# Side-chain replacements in a minibinder against coiled-coil-helix-coiled-coil-helix domain-containing protein 7

The target was coiled-coil-helix-coiled-coil-helix domain-containing protein 7, from Neoptera.

Target sequence: MAKNGDSNPCLQEQKISLKCLQEHFGDKTKCDPQIENYKDCKTFWYNICKERKANNIKPVLPPLEERIKIKKEYLSSH

Starting binder sequence: MLKKILKELKKKRKEIVKDFFGDNPDVDEKKFTGQLIKLMAVIVRKIVADAMGEDDDEPDKLSKKTRKLIKEVNKIEEKLLKEAVKEFLAQ

Modelled complex:
């Protein structure tokens, strides 16, 4: 997985957080939902990658199509 | 004044590094640090303009003195941000 958005599973959430902070001059208190969403995204994919590494599954970070499926299944499981 | 500006920037720098590099398993440190440098430049402009009693809405309307100070503070902040990222990742 190289550079371009495909190697960062949280690229959109990262961009949203940075945009909010730029609009509010770094005032984190005005961007709490965006920042927490980014942090939650990082934690989610960290745990997925950790499990795949432990089970010797490659690639460690699932490709984009698989990531969409994994997240959809997670969100549908209350 | 400069000490006050740098103290406020230190607080913001620490918050940003923690929020964006904390819990991040696959960060390209060099590329991502570049993005944070751009964010800090926006923050520097706002903090310095506020300290000089000037409005940040039009960067071209900032006084020559203020623009010079912003440039010097940005040089300092870029170095400090790179150091803060390295220190955070080393712990």
């Amino acid at each position: 997985m190289a550079k371009n958005g495909d190697s960062n599973p949280c690229l959109q959430e990262q961009k949203i957080s940075l945009k909010c902070l730029q609009e509010h001059f770094g005032d984190k208190t005005k961007c709490d939902p965006q920042i927490e969403n980014y942090k939650d995204c990082k934690t989610f994919w960290y745990n997925i990658c950790k499990e795949r590494k432990a089970n010797n599954i490659k690639p460690v970070l699932p490709p984009l199509e698989e990531r969409i499926k994994i997240k959809k299944e997670y969100l549908s499981s209350h | 004044m400069l000490k006050k500006i740098l103290k406020e920037l230190k607080k913001k720098r620490k918050e940003i590094v923690k929020d964006f590099f904390g819990d991040n398993p696959d960060v390209d440190e060099k590329k991502f640090t570049g993005q944070l440098i751009k964010l800090m430049a926006v923050i520097v402009r706002k903090i310095v303009a506020d300290a000089m009693g000037e409005d940040d809405d039009e960067p071209d309307k900032l006084s020559k003195k203020t623009r010079k100070l912003i440039k010097e503070v940005n040089k300092i902040e870029e170095k400090l941000l790179k150091e803060a990222v390295k220190e955070f990742l080393a712990q």

Every structure described here, and every gain, loss or lack of change in binding, was computed rather than measured.

Step 1. Here K12N+F21N lowered predicted binding relative to the starting design. Both positions lie in the binder's first helix, where Lys12 had made a hydrogen bond to the backbone of target Gly26 and Phe21 had no consistent contact with the target. The variant could not be placed reliably on the target, so its new contacts were unknown. Asparagine may be too short to reach Gly26, and losing a phenylalanine may disturb the binder's own packing, but a paired change cannot separate these possibilities. The starting sequence remained the working design.

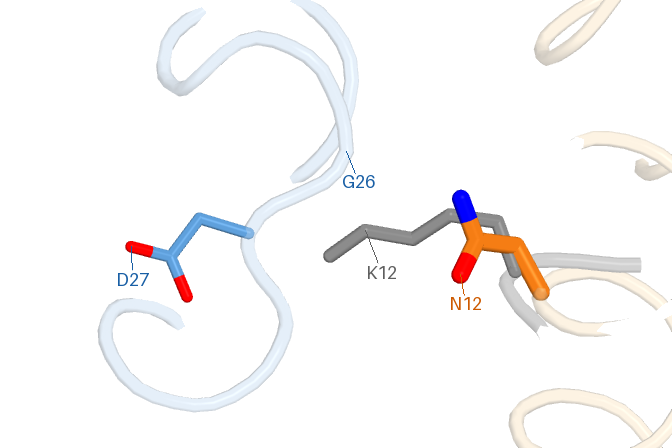
K12N near target Gly26 and Asp27, with the old side chain in gray, the new one in orange and target residues in blue. Throughout, dashed lines are the polar contacts of just the one model drawn; the description keeps to bonds found in a majority of the models.

Step 2. When introduced into this binder, L39Y impaired modelled binding to the target. Leu39, in the binder's second helix, had rested against the target's helical residues Leu21 and Gln22. With tyrosine there, no dependable bound arrangement emerged. A plausible reading is that a large, rigid ring fits poorly where two helices meet around a leucine. The working design kept Leu39.

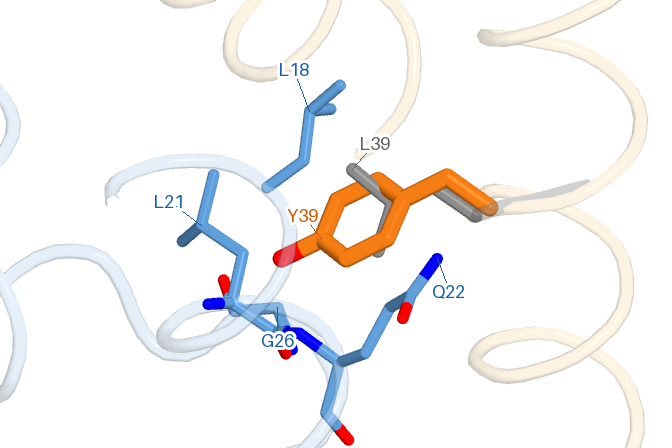
L39Y overlaid on the earlier design's pose, with target Leu18, Leu21, Gln22 and Gly26.

Step 3. Predicted binding to the target under D26F was improved. Asp26, in the loop after the binder's first helix, had lacked a stable partner on the target. Phenylalanine reached target Asn8, Pro9, Trp45, Tyr46, Cys49 and Leu61. This largely nonpolar patch offers little to a carboxylate, whereas an aromatic ring can cover it and shield it from water, which probably explains the gain. D26F entered the working design.

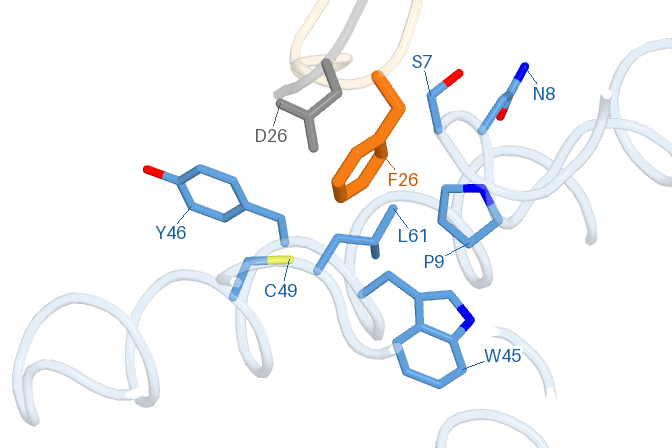
D26F with target Ser7, Asn8, Pro9, Trp45, Tyr46, Cys49 and Leu61.

Step 4. The binder with F32L was predicted to be a much stronger hit than the working design. In the second helix, old and new side chains alike lay against target Gln14. Elsewhere, binder Phe20 gained contact with Gln14, while binder Phe26 lost its contact with target Leu61. The smaller leucine may have let neighboring side chains settle more comfortably, although these modest shifts do not fully explain so large an effect. F32L was carried forward.

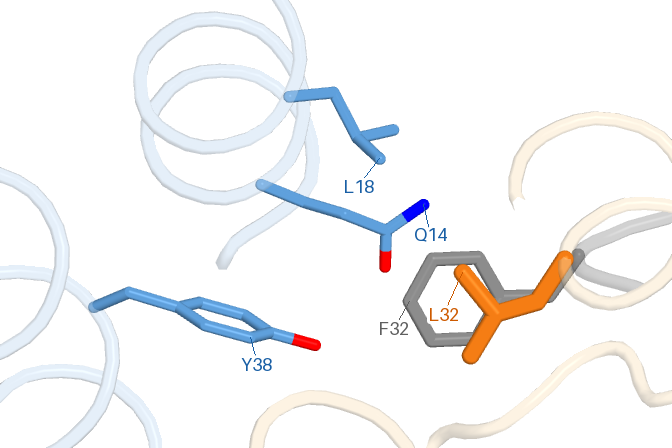
F32L with target Gln14, Leu18 and Tyr38.

Step 5. The D56V form of the binder was expected to grip the target far less tightly. Asp56, in the loop after the second helix, had only grazed target Phe25, and valine packed against that ring. However, binder Asp19 stopped packing against target Lys28, and binder Gly22 lost its backbone hydrogen bond to target Lys42. The local gain may have come with a shift of the whole binder, a reason to inspect the entire interface after any replacement. The working design stayed as it was.

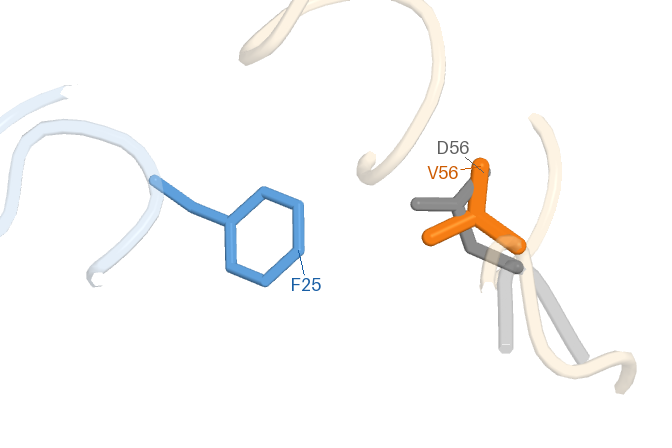
D56V beside target Phe25.

Step 6. Here K46F sharply lowered computed binding. Lys46, in the binder's second helix, had lain against target Phe25, and the variant gave no trustworthy pose. Pairing two aromatic rings can look attractive, but lysine already offers a flexible hydrocarbon stem that can lie along a ring while its charge stays in water. Phenylalanine may have been unable to adapt in the same way. Lys46 was retained.

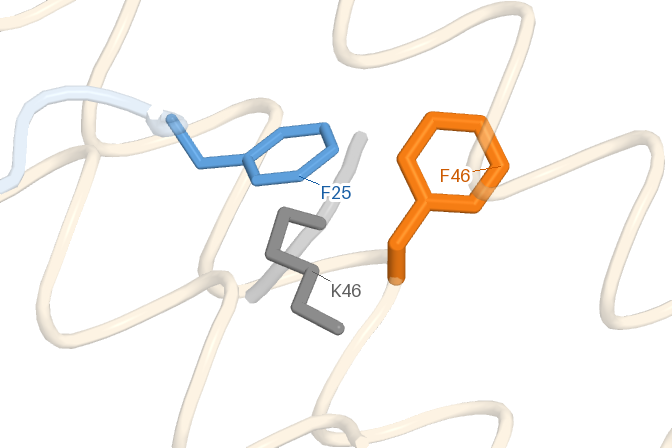
K46F overlaid on the earlier design's pose, beside target Phe25.

Step 7. When introduced together, F26V+Q35I greatly impaired predicted binding. In the working design, loop residue Phe26 covered target Asn8, Pro9, Trp45 and Cys49, while Gln35 in the second helix hydrogen-bonded to target Gln14 and touched target Leu18. The variant's position on the target was uncertain. Valine has much less reach than phenylalanine, and an isoleucine side chain cannot form a hydrogen bond, so either replacement or both could have been responsible. Neither was kept.

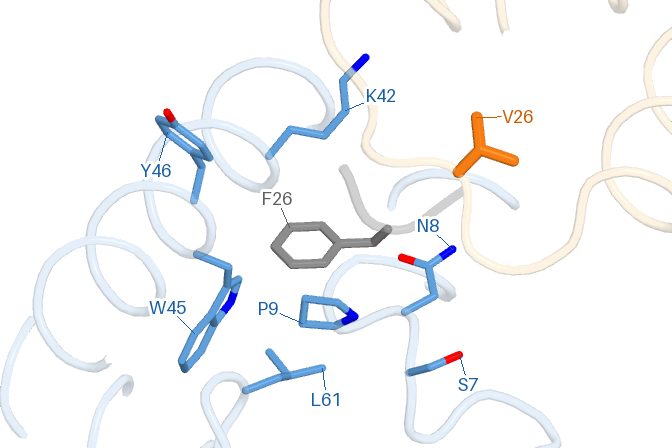
F26V overlaid on the earlier design's pose, with target Ser7, Asn8, Pro9, Lys42, Trp45, Tyr46 and Leu61.

Step 8. Modelled binding under L39Q was impaired. Where the binder's leucine had packed against target Leu21 and Gln22, glutamine formed hydrogen bonds to their backbones and packed against Leu21 alone. Binder Asp19 also gained contact with target Lys39. New hydrogen bonds need not be a net benefit, since a polar group must give up water to make them. Taken with step 2, this suggested a preference for a medium-sized nonpolar side chain, and Leu39 stayed.

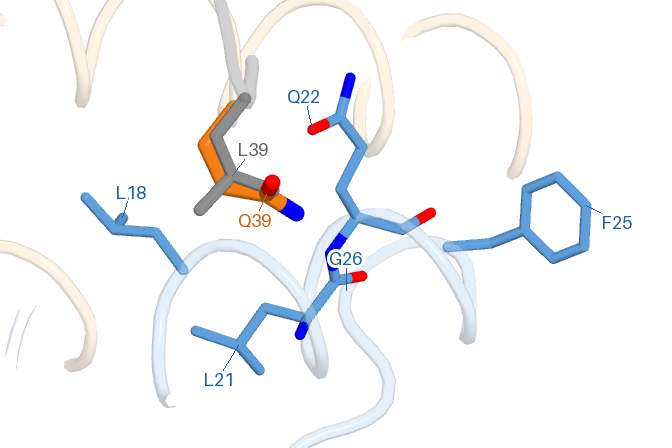
L39Q with target Leu18, Leu21, Gln22, Phe25 and Gly26.

Step 9. The binder with D23G was a stronger predicted hit than the working design. This loop position made only marginal contact with target Lys42, both before and after, so the contacts do not explain the result. Glycine permits backbone angles that other residues resist, and it may have eased the loop that carries binder Asn24 and Phe26. D23G joined the working design.

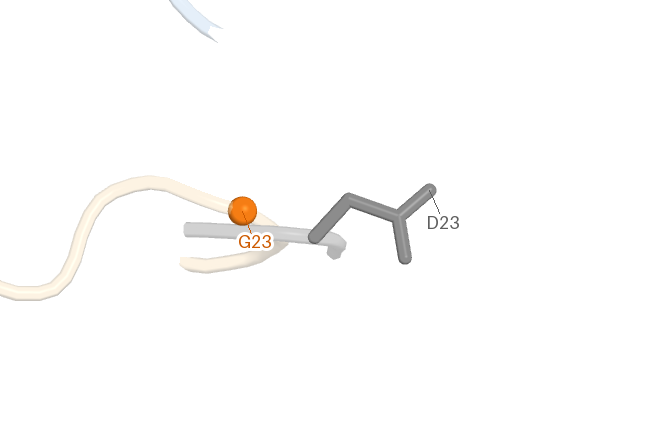
D23G, with no target residue near enough to be drawn.

Step 10. The V27A form of the binder was computed to grip the target about as tightly as the working design. Val27, in the same loop, had brushed target Asn8, Gln14 and Tyr38, and alanine made no lasting contact. Those glancing contacts apparently contributed little, so trimming the side chain brought neither a clear cost nor a benefit. The working design kept Val27.

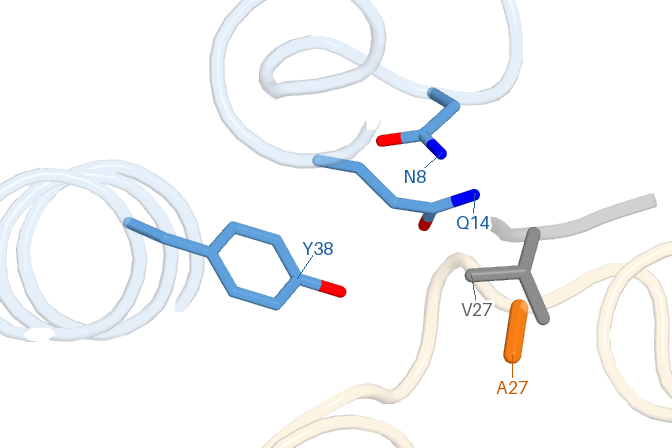
V27A with target Asn8, Gln14 and Tyr38.

Step 11. Here N24D+L39S lowered predicted binding by a wide margin. In the binder's loop, Asn24 had hydrogen-bonded to target Asn8 and Tyr38 and leaned on target Lys42; aspartate kept the latter two interactions but lost the bond to Asn8. In the second helix, Leu39 had spanned target Leu18, Leu21 and Gln22, whereas serine touched and hydrogen-bonded to Gln22 only. Binder Asp19 gained contacts with target Ile35 and Lys39, including a salt bridge to the lysine. The loss of nonpolar packing at position 39 was a plausible cause, though its share could not be separated from that of N24D. Both replacements were dropped.

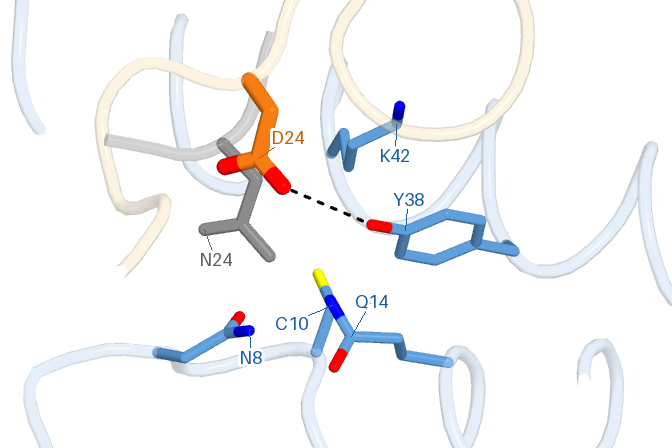
N24D with target Asn8, Cys10, Gln14, Tyr38 and Lys42.

Step 12. When introduced into this binder, F26Y+D56P improved modelled binding. At loop position 26, tyrosine covered target Asn8, Pro9, Cys49 and Leu61, just as phenylalanine had in the working design. In the later loop, proline packed against target Phe25, which Asp56 had only skimmed, and binder Asp57 now met that ring too. Valine had also reached Phe25 in step 5, so that contact alone is an unlikely explanation. Proline may have held the loop in a favorable shape, but neither replacement was tested alone. Both were carried forward.

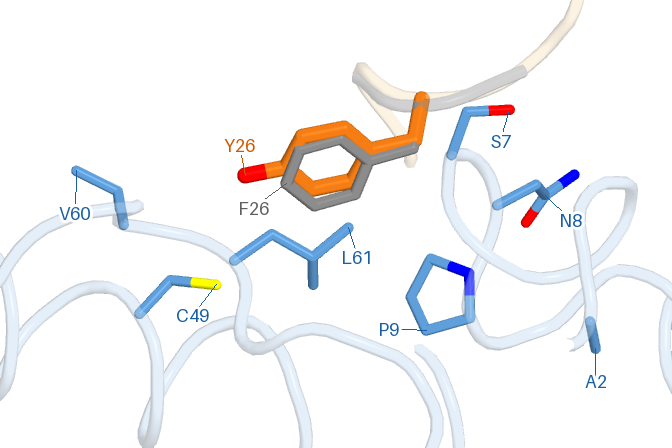
F26Y with target Ala2, Ser7, Asn8, Pro9, Cys49, Val60 and Leu61.

Step 13. Predicted binding under D19L was roughly preserved. Asp19, in the binder's first helix, had formed a salt bridge with target Lys28. Leucine gave that up and lay against target Ile35 and Lys39, while the backbone hydrogen bond to target Lys42 persisted. An ionic interaction seems to have been traded for packing of similar worth. The working design retained Asp19.

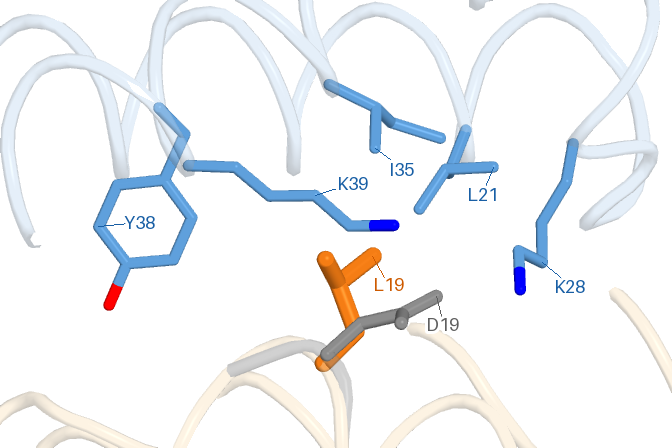
D19L with target Leu21, Lys28, Ile35, Tyr38 and Lys39.

Step 14. The N24I form of the binder was expected to grip the target less tightly. The loop's Asn24 had hydrogen-bonded to target Asn8 and Tyr38 and rested on target Lys42, but isoleucine only grazed Tyr38 and Lys42. Binder Phe20 gained packing with Tyr38, while binder Leu39 lost contact with target Leu18. This site probably favors a small polar group that can satisfy hydrogen-bonding partners, which a branched hydrocarbon cannot do. Asn24 was kept.

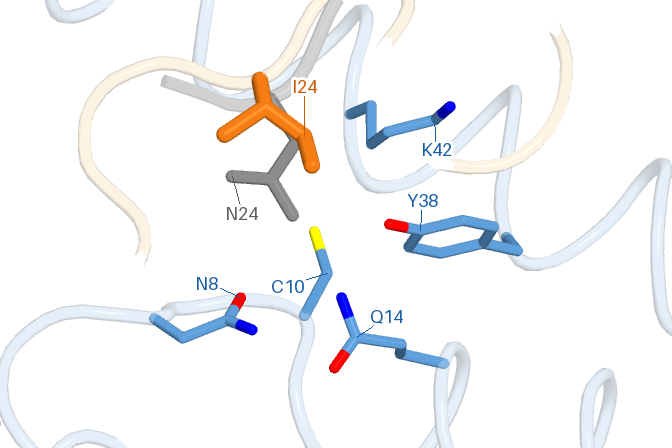
N24I with target Asn8, Cys10, Gln14, Tyr38 and Lys42.

Step 15. Here K12I+V27A lowered computed binding. In the first helix, isoleucine lost the hydrogen bond from Lys12 to the backbone of target Gly26 and found no regular partner. In the loop, Ala27 brushed only target Asn8, where valine had also brushed Gln14 and Tyr38. Binder Glu15 gained a salt bridge with target Lys28, and binder Phe20 packed against target Tyr38. Binder Asn24 switched a hydrogen bond from target Asn8 to Gln14, and binder Leu39 parted from target Leu18. Since V27A alone had been about neutral in step 10, K12I was the likelier cause, although the working design had changed since then. Neither replacement was adopted.

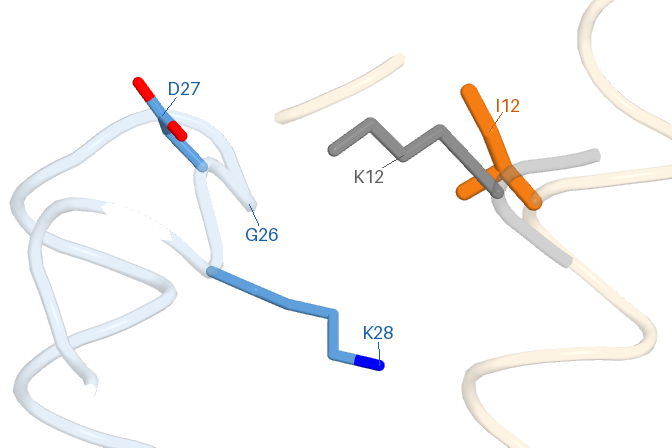
K12I with target Gly26, Asp27 and Lys28.

Step 16. When introduced into this binder, D57V had essentially no effect on predicted binding. Aspartate and valine at this loop position both lay against target Phe25, suggesting that the contact depended little on charge. The working design kept Asp57.

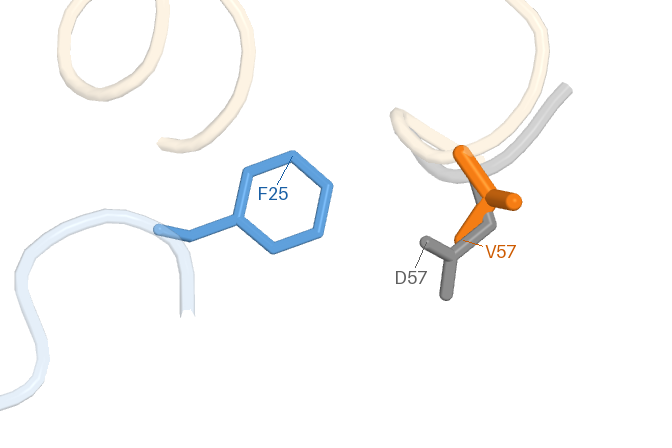
D57V beside target Phe25.

The best design overall was the working design from step 12. It differed from the start by D23G+D26Y+F32L+D56P, was predicted to bind far better, and had a confidently modelled interface.

Final binder sequence: MLKKILKELKKKRKEIVKDFFGGNPYVDEKKLTGQLIKLMAVIVRKIVADAMGEDPDEPDKLSKKTRKLIKEVNKIEEKLLKEAVKEFLAQ

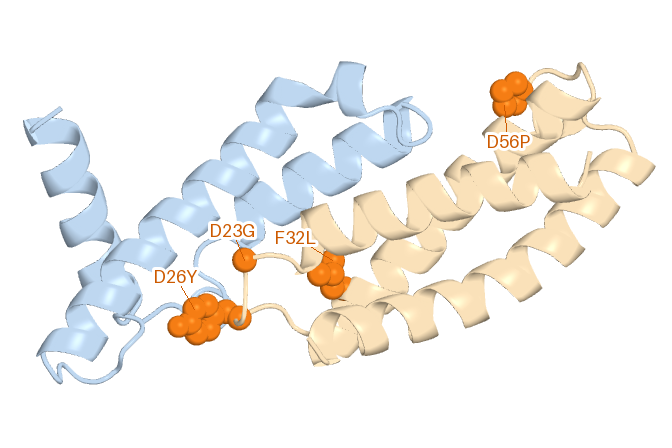
The whole final complex, with the target in pale blue, the binder in pale orange and the side chains that differ from the start as orange spheres.

Against this target, the predictions favor a mostly nonpolar binder face along the target helix that runs from Gln14 to Gln22. Binder Phe20, Leu32, Gln35 and Leu39 supplied that face. Leucine was much preferred to phenylalanine at position 32, and it outperformed both tyrosine and glutamine at position 39. Just beyond that helix, target Phe25 was met by binder Val42, Lys46, Pro56 and Asp57, while target Gly26 received packing from binder Ile43 and a backbone hydrogen bond from binder Lys12.

In the binder's first loop, the predictions favor glycine at position 23, a hydrogen-bonding asparagine at 24, and an aromatic ring at 26 to cover the patch around target Pro9, Cys49 and Leu61. Binder positions 19, 27 and 57 each tolerated the one alternative tried. The predictions argue against phenylalanine at 46, valine at 56, isoleucine at 24 and bulky or polar side chains at 39. With less certainty, because the replacements came in pairs, they also favor proline at 56 and keeping a long hydrogen-bond donor at 12.